# Mutating a minibinder against a fungal ricin B lectin domain

Our starting design is a 78-residue minibinder that lays its second strand along a strand of the target, with its second helix and nearby loops resting alongside. The target is a ricin B lectin domain-containing protein from Hydnomerulius pinastri MD-312.

Target sequence: MSVTIPTGTYLIKNANDGSYMTVANTGGAGIAVTLDYGTNTSGEIWNVTPTANGGYTIQNYGNGYFLTPSGTGVTTEDANHTWLIPTNSQIVYTFSIQDASSVANGLGMDSQTTGTPVLYEALSNNDNRQCWYFLAKEPVGA

Starting design: SIDDYSDEELVAIIRAIMEAQGFTIGGPPPDTPVRIPLDPDDDDVALLVPADSFASAETEEEYLRTLEPVMRQVRALR

Predicted starting complex, target first:
């Protein structure tokens, strides 16, 4: 059963090691998305907005660009990209992040620790590296 | 802080939060995830708990069993 994620701002935390999706440099399009331990920066915060047909856009709060597949990783780009965010039963209260344009593929962490790129890879329902918490985050100064 | 609360107190707080967001024993689950603050005294960051995690709880005892894993996960994420 799919569950709707409300429009809002989120930290996206990998359940495997507790690291967060982030963009270290908030300038320009084309910046690689990596995993890092919480740095309390706007580059760790993501606007998640439902689209038609149960998908979502995921937009970096810090740089305003959209999470998008790029080779074996992901970048933030001008054009939006649609993701599916279904529940993932491998780890309670987590979600997969699945490419709505290529449903066999999704996002996971590398087997290495922090500072590594987020991987765009074949989706697996039994892989902790592909389980993500969406933690609702209130940005300061609204 | 979460460390100021017993397990029973935290379960009671989470229960109140779920009921405020539309959960009822024996009722349909809400169609949006429940937002559970990681710190009951500070709603800066909240865990999204998918509604299907609550399985159709029909009794008080079943309902309390669904809340214990949520409480444990809230503690683990802090």
């Amino acid at each position: 059963m799919s569950v709707t994620i409300p429009t809002g701002t989120y930290l996206i935390k990998n359940a495997n090691d507790g690291s967060y999706m982030t963009v270290a440099n908030t300038g320009g399009a084309g910046i690689a998305v990596t995993l890092d331990y919480g740095t309390n920066t706007s580059g760790e915060i993501w606007n998640v907005t439902p689209t038609a047909n149960g998908g979502y856009t995921i937009q970096n709060y810090g740089n305003g660009y959209f999470l998008t597949p790029s080779g074996t990783g992901v970048t933030t780009e001008d054009a939006n990209h649609t993701w599916l965010i279904p529940t993932n039963s491998q780890i309670v209260y987590t979600f997969s992040i699945q490419d709505a344009s290529s449903v066999a593929n999704g996002l996971g962490m590398d087997s290495q620790t922090t500072g590594t790129p987020v991987l765009y890879e074949a989706l697996s329902n039994n892989d902790n590296r592909q389980c993500w918490y969406f933690l609702a985050k209130e940005p300061v100064g609204a | 802080s979460i460390d100021d609360y017993s397990d029973e107190e935290l379960v009671a707080i989470i229960r109140a939060i779920m009921e405020a967001q539309g959960f009822t024993i024996g009722g349909p689950p809400p169609d949006t995830p429940v937002r559970i603050p990681l710190d009951p005294d500070d709603d800066d960051v909240a865990l999204l708990v998918p509604a299907d995690s609550f399985a159709s709880a029909e009794t008080e005892e079943e309902y309390l069993r669904t809340l214990e894993p949520v409480m444990r996960q809230v503690r683990a994420l802090r």

Every structure and outcome here comes from prediction, not measurement, and real binding may differ.

On the binder's strand, Ala46 makes a backbone hydrogen bond with the target's Ala136, flanked by the hydrophobic Val45, Leu47 and Leu48. The binder's helix covers the target's Tyr93 and Tyr133. We compare each mutant with the parent, the best design so far. Mutations always refer to the binder.

## Thr32Ala + Thr59Asp

This mutant is predicted to bind worse. Both threonines sit in loops: Thr32 only grazes the target's Thr4, and Thr59 has no lasting contact. The mutant cannot be docked reliably, which such marginal contacts do not explain.

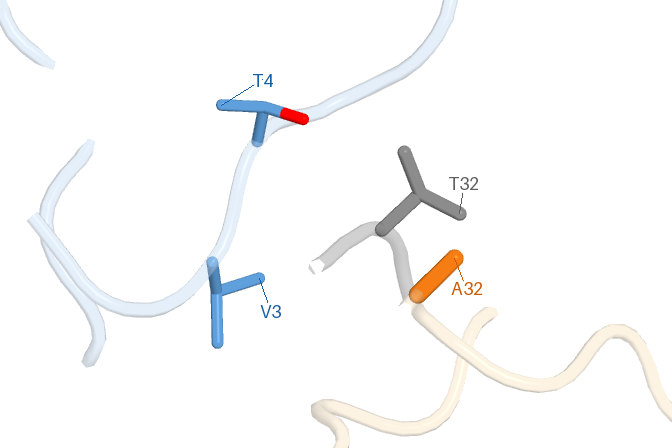
Thr32Ala near the target's Val3 and Thr4, with the old side chain gray, the new one orange and target residues blue. In every panel, a dashed line is a polar contact in that particular model; a bond that most other predictions lack is treated as absent in the text.

## Asp31Glu + Arg35Met + Asp44Gln + Pro50Ala

Predicted binding is much weaker, with no dependable placement. Positions 31 and 35 are peripheral, but loop residue Asp44 forms a salt bridge with the target's Lys137, and Pro50 rests on its Val3, Thr87 and Tyr93. Losing the charge or the ring could be responsible.

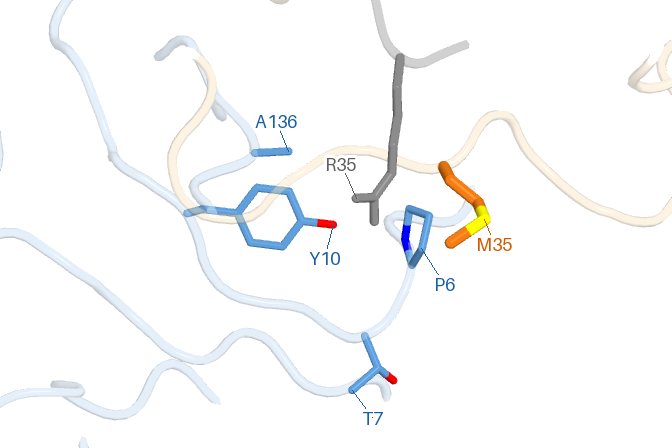
Arg35Met, overlaid on the parent's pose, near the target's Pro6, Thr7, Tyr10 and Ala136.

## Leu48Ile + Gln73Tyr

This pair ranks lower, and its pose is uncertain. In the parent, Leu48 nestles against the target's Ile5, Tyr10 and Phe134, while helix residue Gln73 hydrogen-bonds to its Tyr133. Isoleucine's earlier branch or tyrosine's bulk may fit poorly.

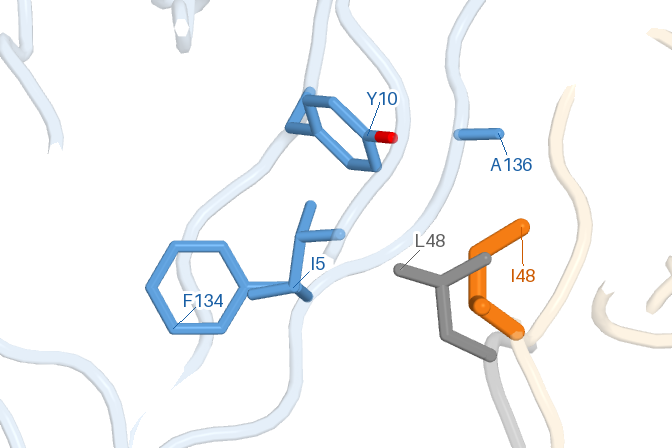
Leu48Ile beside the target's Ile5, Tyr10, Phe134 and Ala136.

## Asp44Tyr + Ala51Gly

Here we get a far poorer predicted binder, without a trustworthy pose. Tyrosine cannot replace the salt bridge to the target's Lys137, making it the natural suspect. Ala51 has no regular contact, although glycine could loosen its loop.

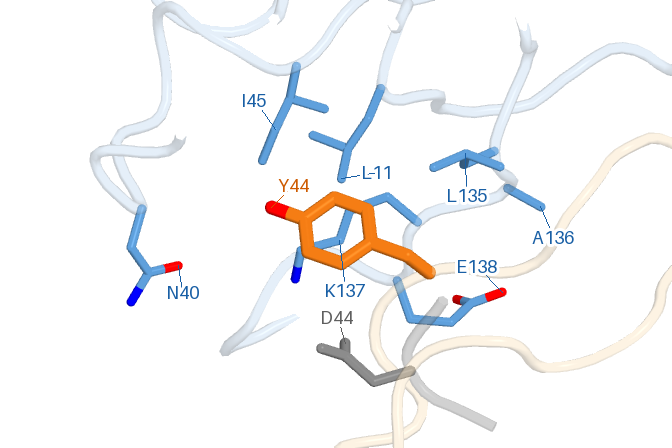
Asp44Tyr, overlaid on the parent's pose, near the target's Leu135, Lys137 and Glu138.

## Thr32Gln + Ala46Ser

Predicted binding is stronger, and this mutant becomes the parent. Gln32 gives up a faint touch on the target's Thr4, while Ser46 keeps the backbone bond to its Ala136. The binder's Leu48 trades the target's Tyr10 for Pro6. These small shifts do not clearly account for the gain.

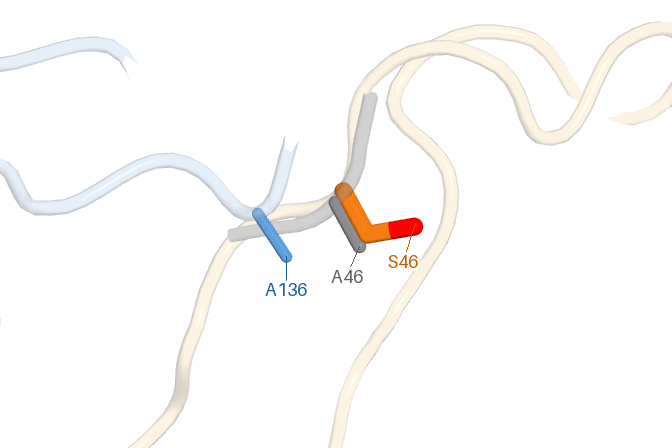
Ala46Ser beside the target's Ala136.

## Arg35Met + Val45Tyr + Ser53Asp + Leu77Ile

The mutant ranks lower. On the first strand, position 35 moves from the target's Ala136 to Pro6, while positions 53 and 77 keep their partners. Tyr45 still reaches the target's Leu11 and Lys137 but loses Leu135. Next door, the binder's Asp44 loses its salt bridge and its backbone bond to the target's Glu138, perhaps displaced by the larger ring.

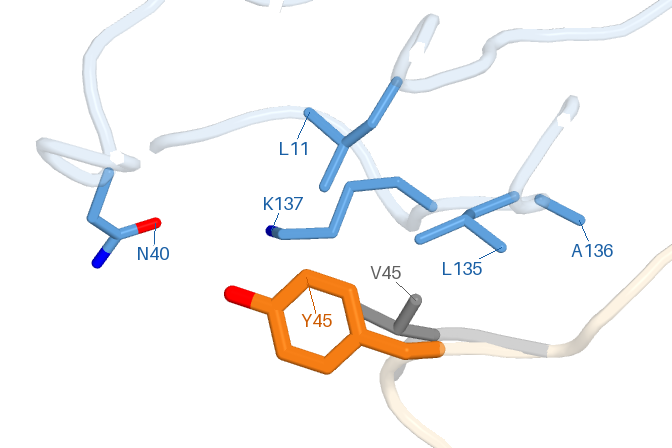
Val45Tyr among the target's Leu11, Leu135 and Lys137.

## Ser46Thr + Leu48Asp + Val70Ile + Leu77Ser

Predicted binding is far weaker, and no convincing pose emerges. Aspartate puts a charge where Leu48 meets the target's nonpolar Ile5 and Pro6, and serine removes the helix's hydrophobic cover from its Lys13 and Tyr133. Both look costlier than the conservative swaps at 46 and 70, though none is tested alone.

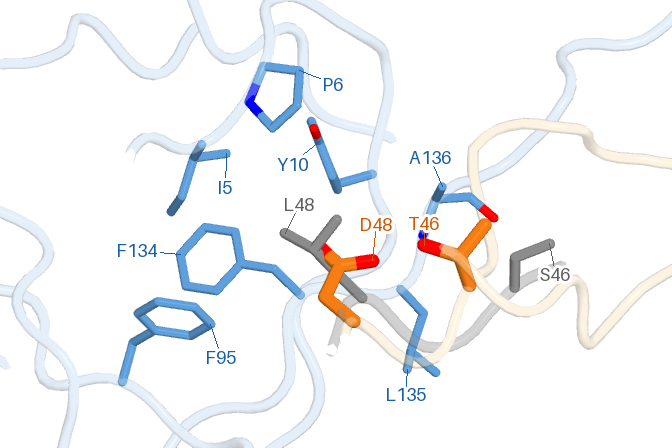
Leu48Asp and Ser46Thr, overlaid on the parent's pose, near the target's Ile5, Pro6, Phe134 and Ala136.

## Pro69Tyr + Gln73Phe

This pair ranks about level, so the parent stays. Both new helix rings lie against the target's Val92 and Tyr93. However, position 73 loses its hydrogen bond to the target's Tyr133, and the binder's Leu48 exchanges Ile5 and Pro6 for Tyr10. Gains and losses may cancel.

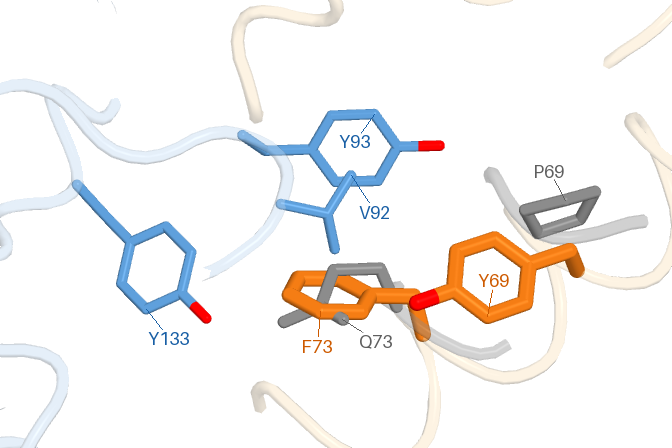
Gln73Phe and Pro69Tyr beside the target's Val92, Tyr93 and Tyr133.

## Ser53Ala + Pro69Thr

Predicted binding is essentially unchanged, and we keep the parent. Loop position 53 draws back from the target's Tyr93, while Thr69 settles against the ring that proline only skimmed. One small contact seems to stand in for another.

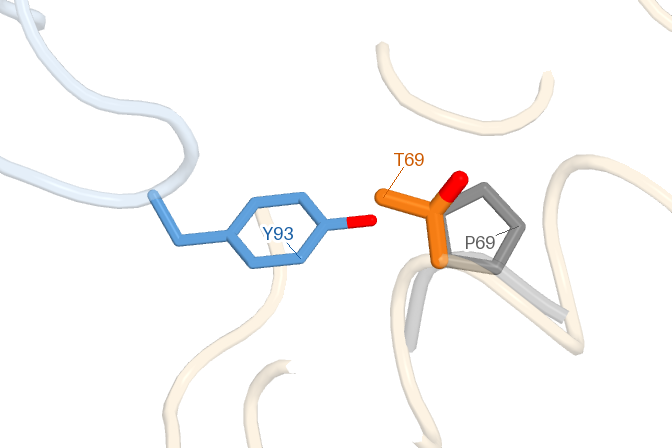
Pro69Thr next to the target's Tyr93.

## Arg35Val + Val45Trp + Leu48Ile + Asp52Tyr

The result is a much poorer predicted binder. Val35 leaves the target's Ala136, but Trp45 spreads onto its Tyr10, Ile45 and Ala136, Ile48 gains a backbone bond to its Phe134, and Tyr52 leans on its Thr87. Meanwhile, the binder's Leu47 loses the target's Tyr93. The added bulk may disturb how the strand sits, despite the extra contacts.

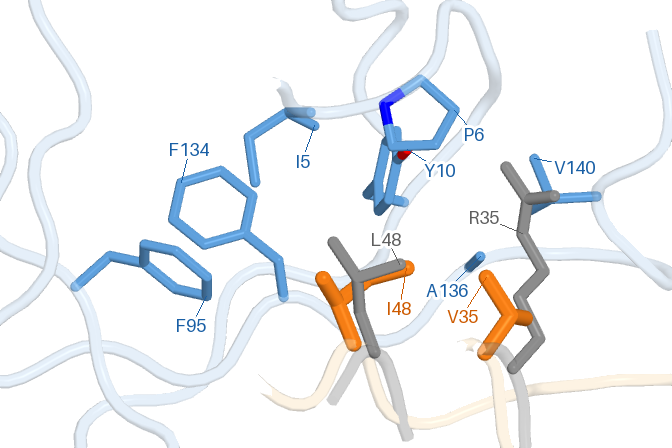
Leu48Ile and Arg35Val near the target's Tyr10, Phe95, Phe134, Ala136 and Val140.

## Arg35Val + Leu77Ile

The ranking holds roughly steady, and the parent remains. Val35 just brushes the target's Ala136, while Ile77 covers its Lys13 and Tyr133 as leucine does. This suggests that neither mutation drives the earlier losses in which it appears.

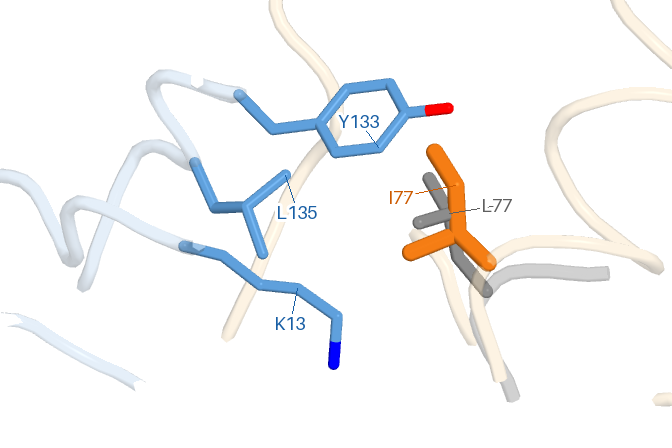
Leu77Ile beside the target's Lys13, Tyr133 and Leu135.

## Asp44Glu + Leu47Met

This mutant is predicted to bind worse. Glu44 preserves the bonds to the target's Lys137 and Glu138, and Met47 adds its Leu135 to Tyr93, although the binder's Ser53 slips off Tyr93. The contacts explain little; longer, more flexible side chains may cost more to hold in place.

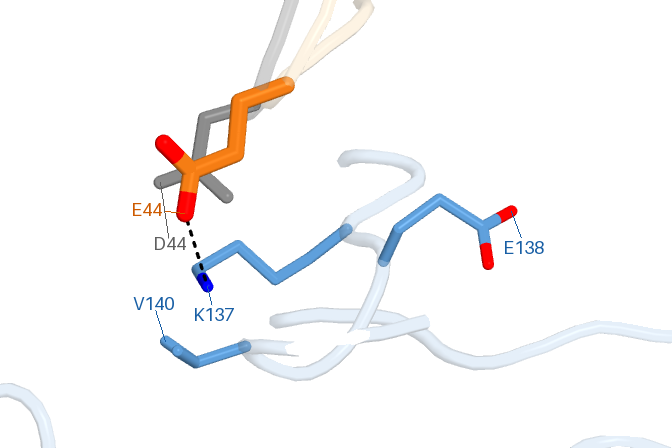
Asp44Glu near the target's Lys137, Glu138 and Val140.

## Ser46Ala + Ser53Glu

Predicted binding is weaker. Ala46 retains the backbone bond to the target's Ala136, and Glu53 still meets its Tyr93. The binder's Leu48 returns from the target's Pro6 to Tyr10. Serine may be preferable at 46, or an acid unwelcome at 53; this pair cannot separate the two.

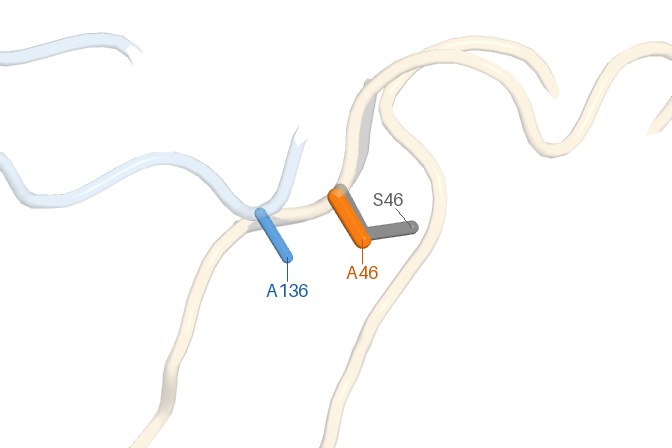
Ser46Ala beside the target's Ala136.

## Leu48Pro + Leu77Lys

This mutant ranks far lower and finds no reliable docking. Proline lacks a backbone NH and tends to break strands, so it probably suits position 48 badly. Lysine at 77 would also bring a positive charge up to the target's Lys13.

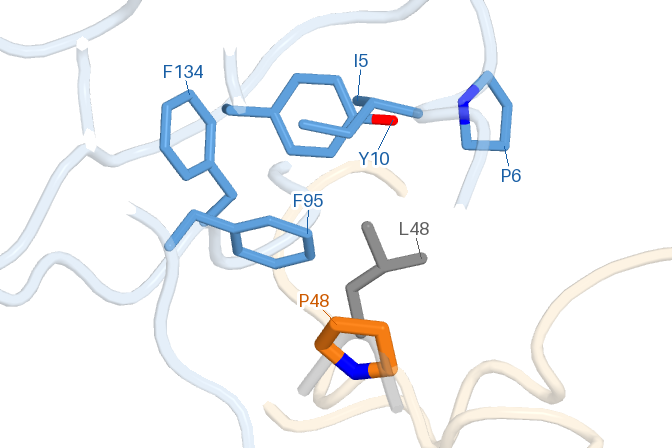
Leu48Pro, overlaid on the parent's pose, near the target's Ile5, Pro6, Tyr10 and Phe134.

## Pro33Asn + Leu38Ile + Asp52Ala + Leu77Met

Predicted binding is much weaker. In the loop at 33, proline's packing against the target's Thr4 and Pro6 gives way to a hydrogen bond to the Thr4 backbone. Positions 38 and 52 lose faint contacts, and Met77 swaps packing on the target's Lys13 for a backbone-mediated hydrogen bond while reaching Leu135. The new bonds may not repay the lost nonpolar contact.

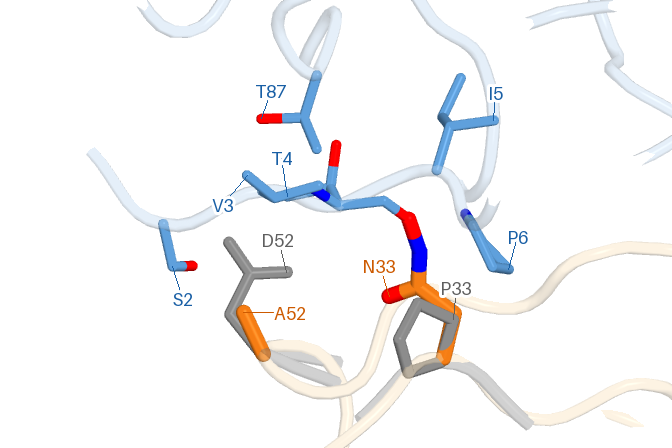
Pro33Asn and Asp52Ala near the target's Val3, Thr4, Pro6 and Thr87.

## Asp43Pro + Gln73Thr

We get a better predicted binder, which becomes the parent. Pro43 drops a glancing contact with the target's Glu138. Thr73 stays against its Tyr93 and Tyr133 without glutamine's hydrogen bond, so that bond appears dispensable. Proline may stiffen the loop leading into the strand, or threonine may fit more compactly.

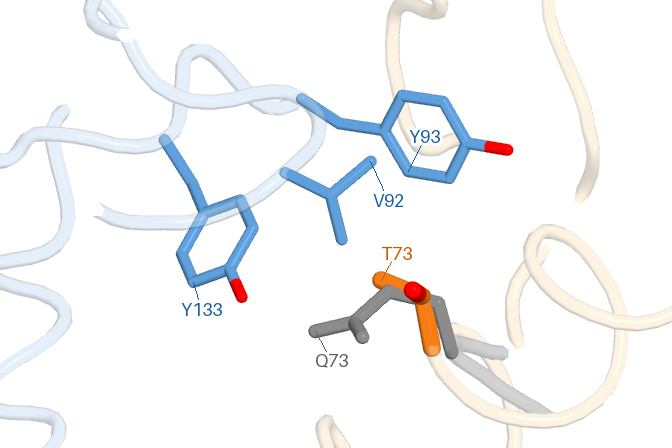
Gln73Thr beside the target's Val92, Tyr93 and Tyr133.

## Phe23Ala + Asp31Ala + Asp52Glu + Phe54Tyr

These loop mutations rank higher together, and we carry them all forward. Only position 52 touches the target, lightly, moving from Thr87 to Ser2 and Val3. The binder's Gln32 gains the target's Pro6, while Leu48 loses Ile5 and Pro6, and Leu47 loses Tyr133. The contacts offer no clear reason, so the benefit may lie within the binder.

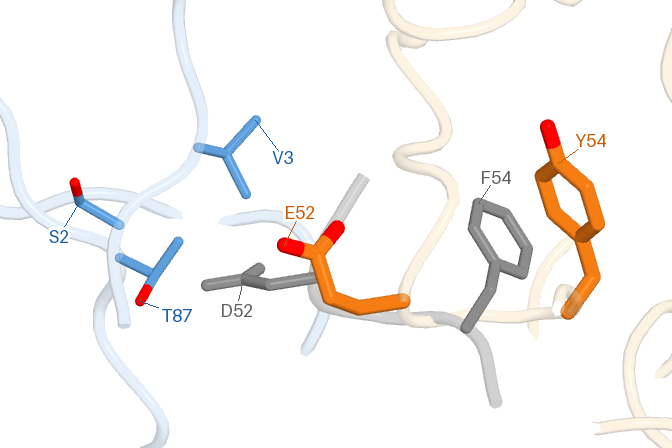
Asp52Glu and Phe54Tyr near the target's Ser2, Val3 and Thr87.

## Leu38Met + Val70Ala

The mutant is predicted to bind worse. Met38 loses a slight touch on the target's Leu135. Ala70 still meets its Tyr93 and adds a hydrogen bond through the backbone, but a lone methyl probably covers the ring less well than valine.

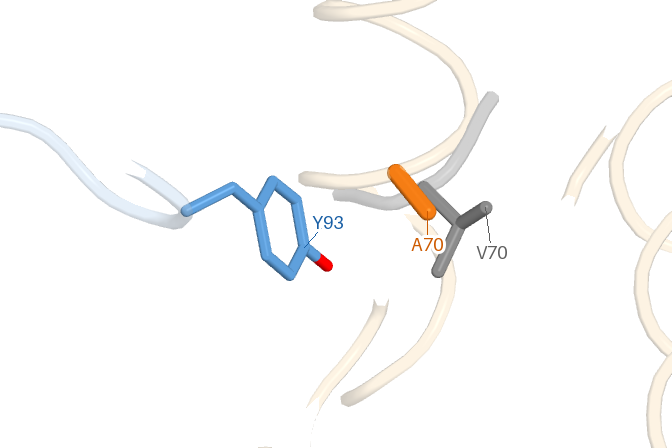
Val70Ala next to the target's Tyr93.

## The final design and what the target wants

The best design carries Phe23Ala + Asp31Ala + Thr32Gln + Asp43Pro + Ala46Ser + Asp52Glu + Phe54Tyr + Gln73Thr. It ranks far higher than the start, with a confidently predicted interface.

Final design: SIDDYSDEELVAIIRAIMEAQGATIGGPPPAQPVRIPLDPDDPDVSLLVPAESYASAETEEEYLRTLEPVMRTVRALR

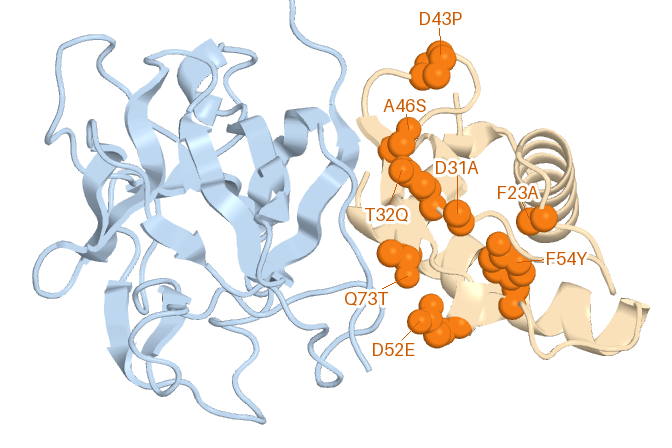
The final complex, with the target pale blue, the binder pale orange and side chains that differ from the start as orange spheres.

The predictions favor an intact binder strand: a small residue at 46 paired with the target's Ala136, valine at 45 against its Leu11, Leu135 and Lys137, and leucines at 47 and 48 against its Tyr93 and Tyr10. They also favor aspartate at 44 facing the target's Lys137, and prolines at 33 and 50 on its Pro6 and Val3.

On the helix, they favor valine at 70, threonine at 73 and leucine or isoleucine at 77, covering the target's Tyr93, Tyr133 and Lys13. Binder Ser53 adds a hydrogen bond to that Tyr93.

Because the mutations come in groups, the warnings are tentative. The predictions disfavor large aromatics at 45, replacing Asp44 or Leu48, acids at 53, and polar or charged side chains at 77.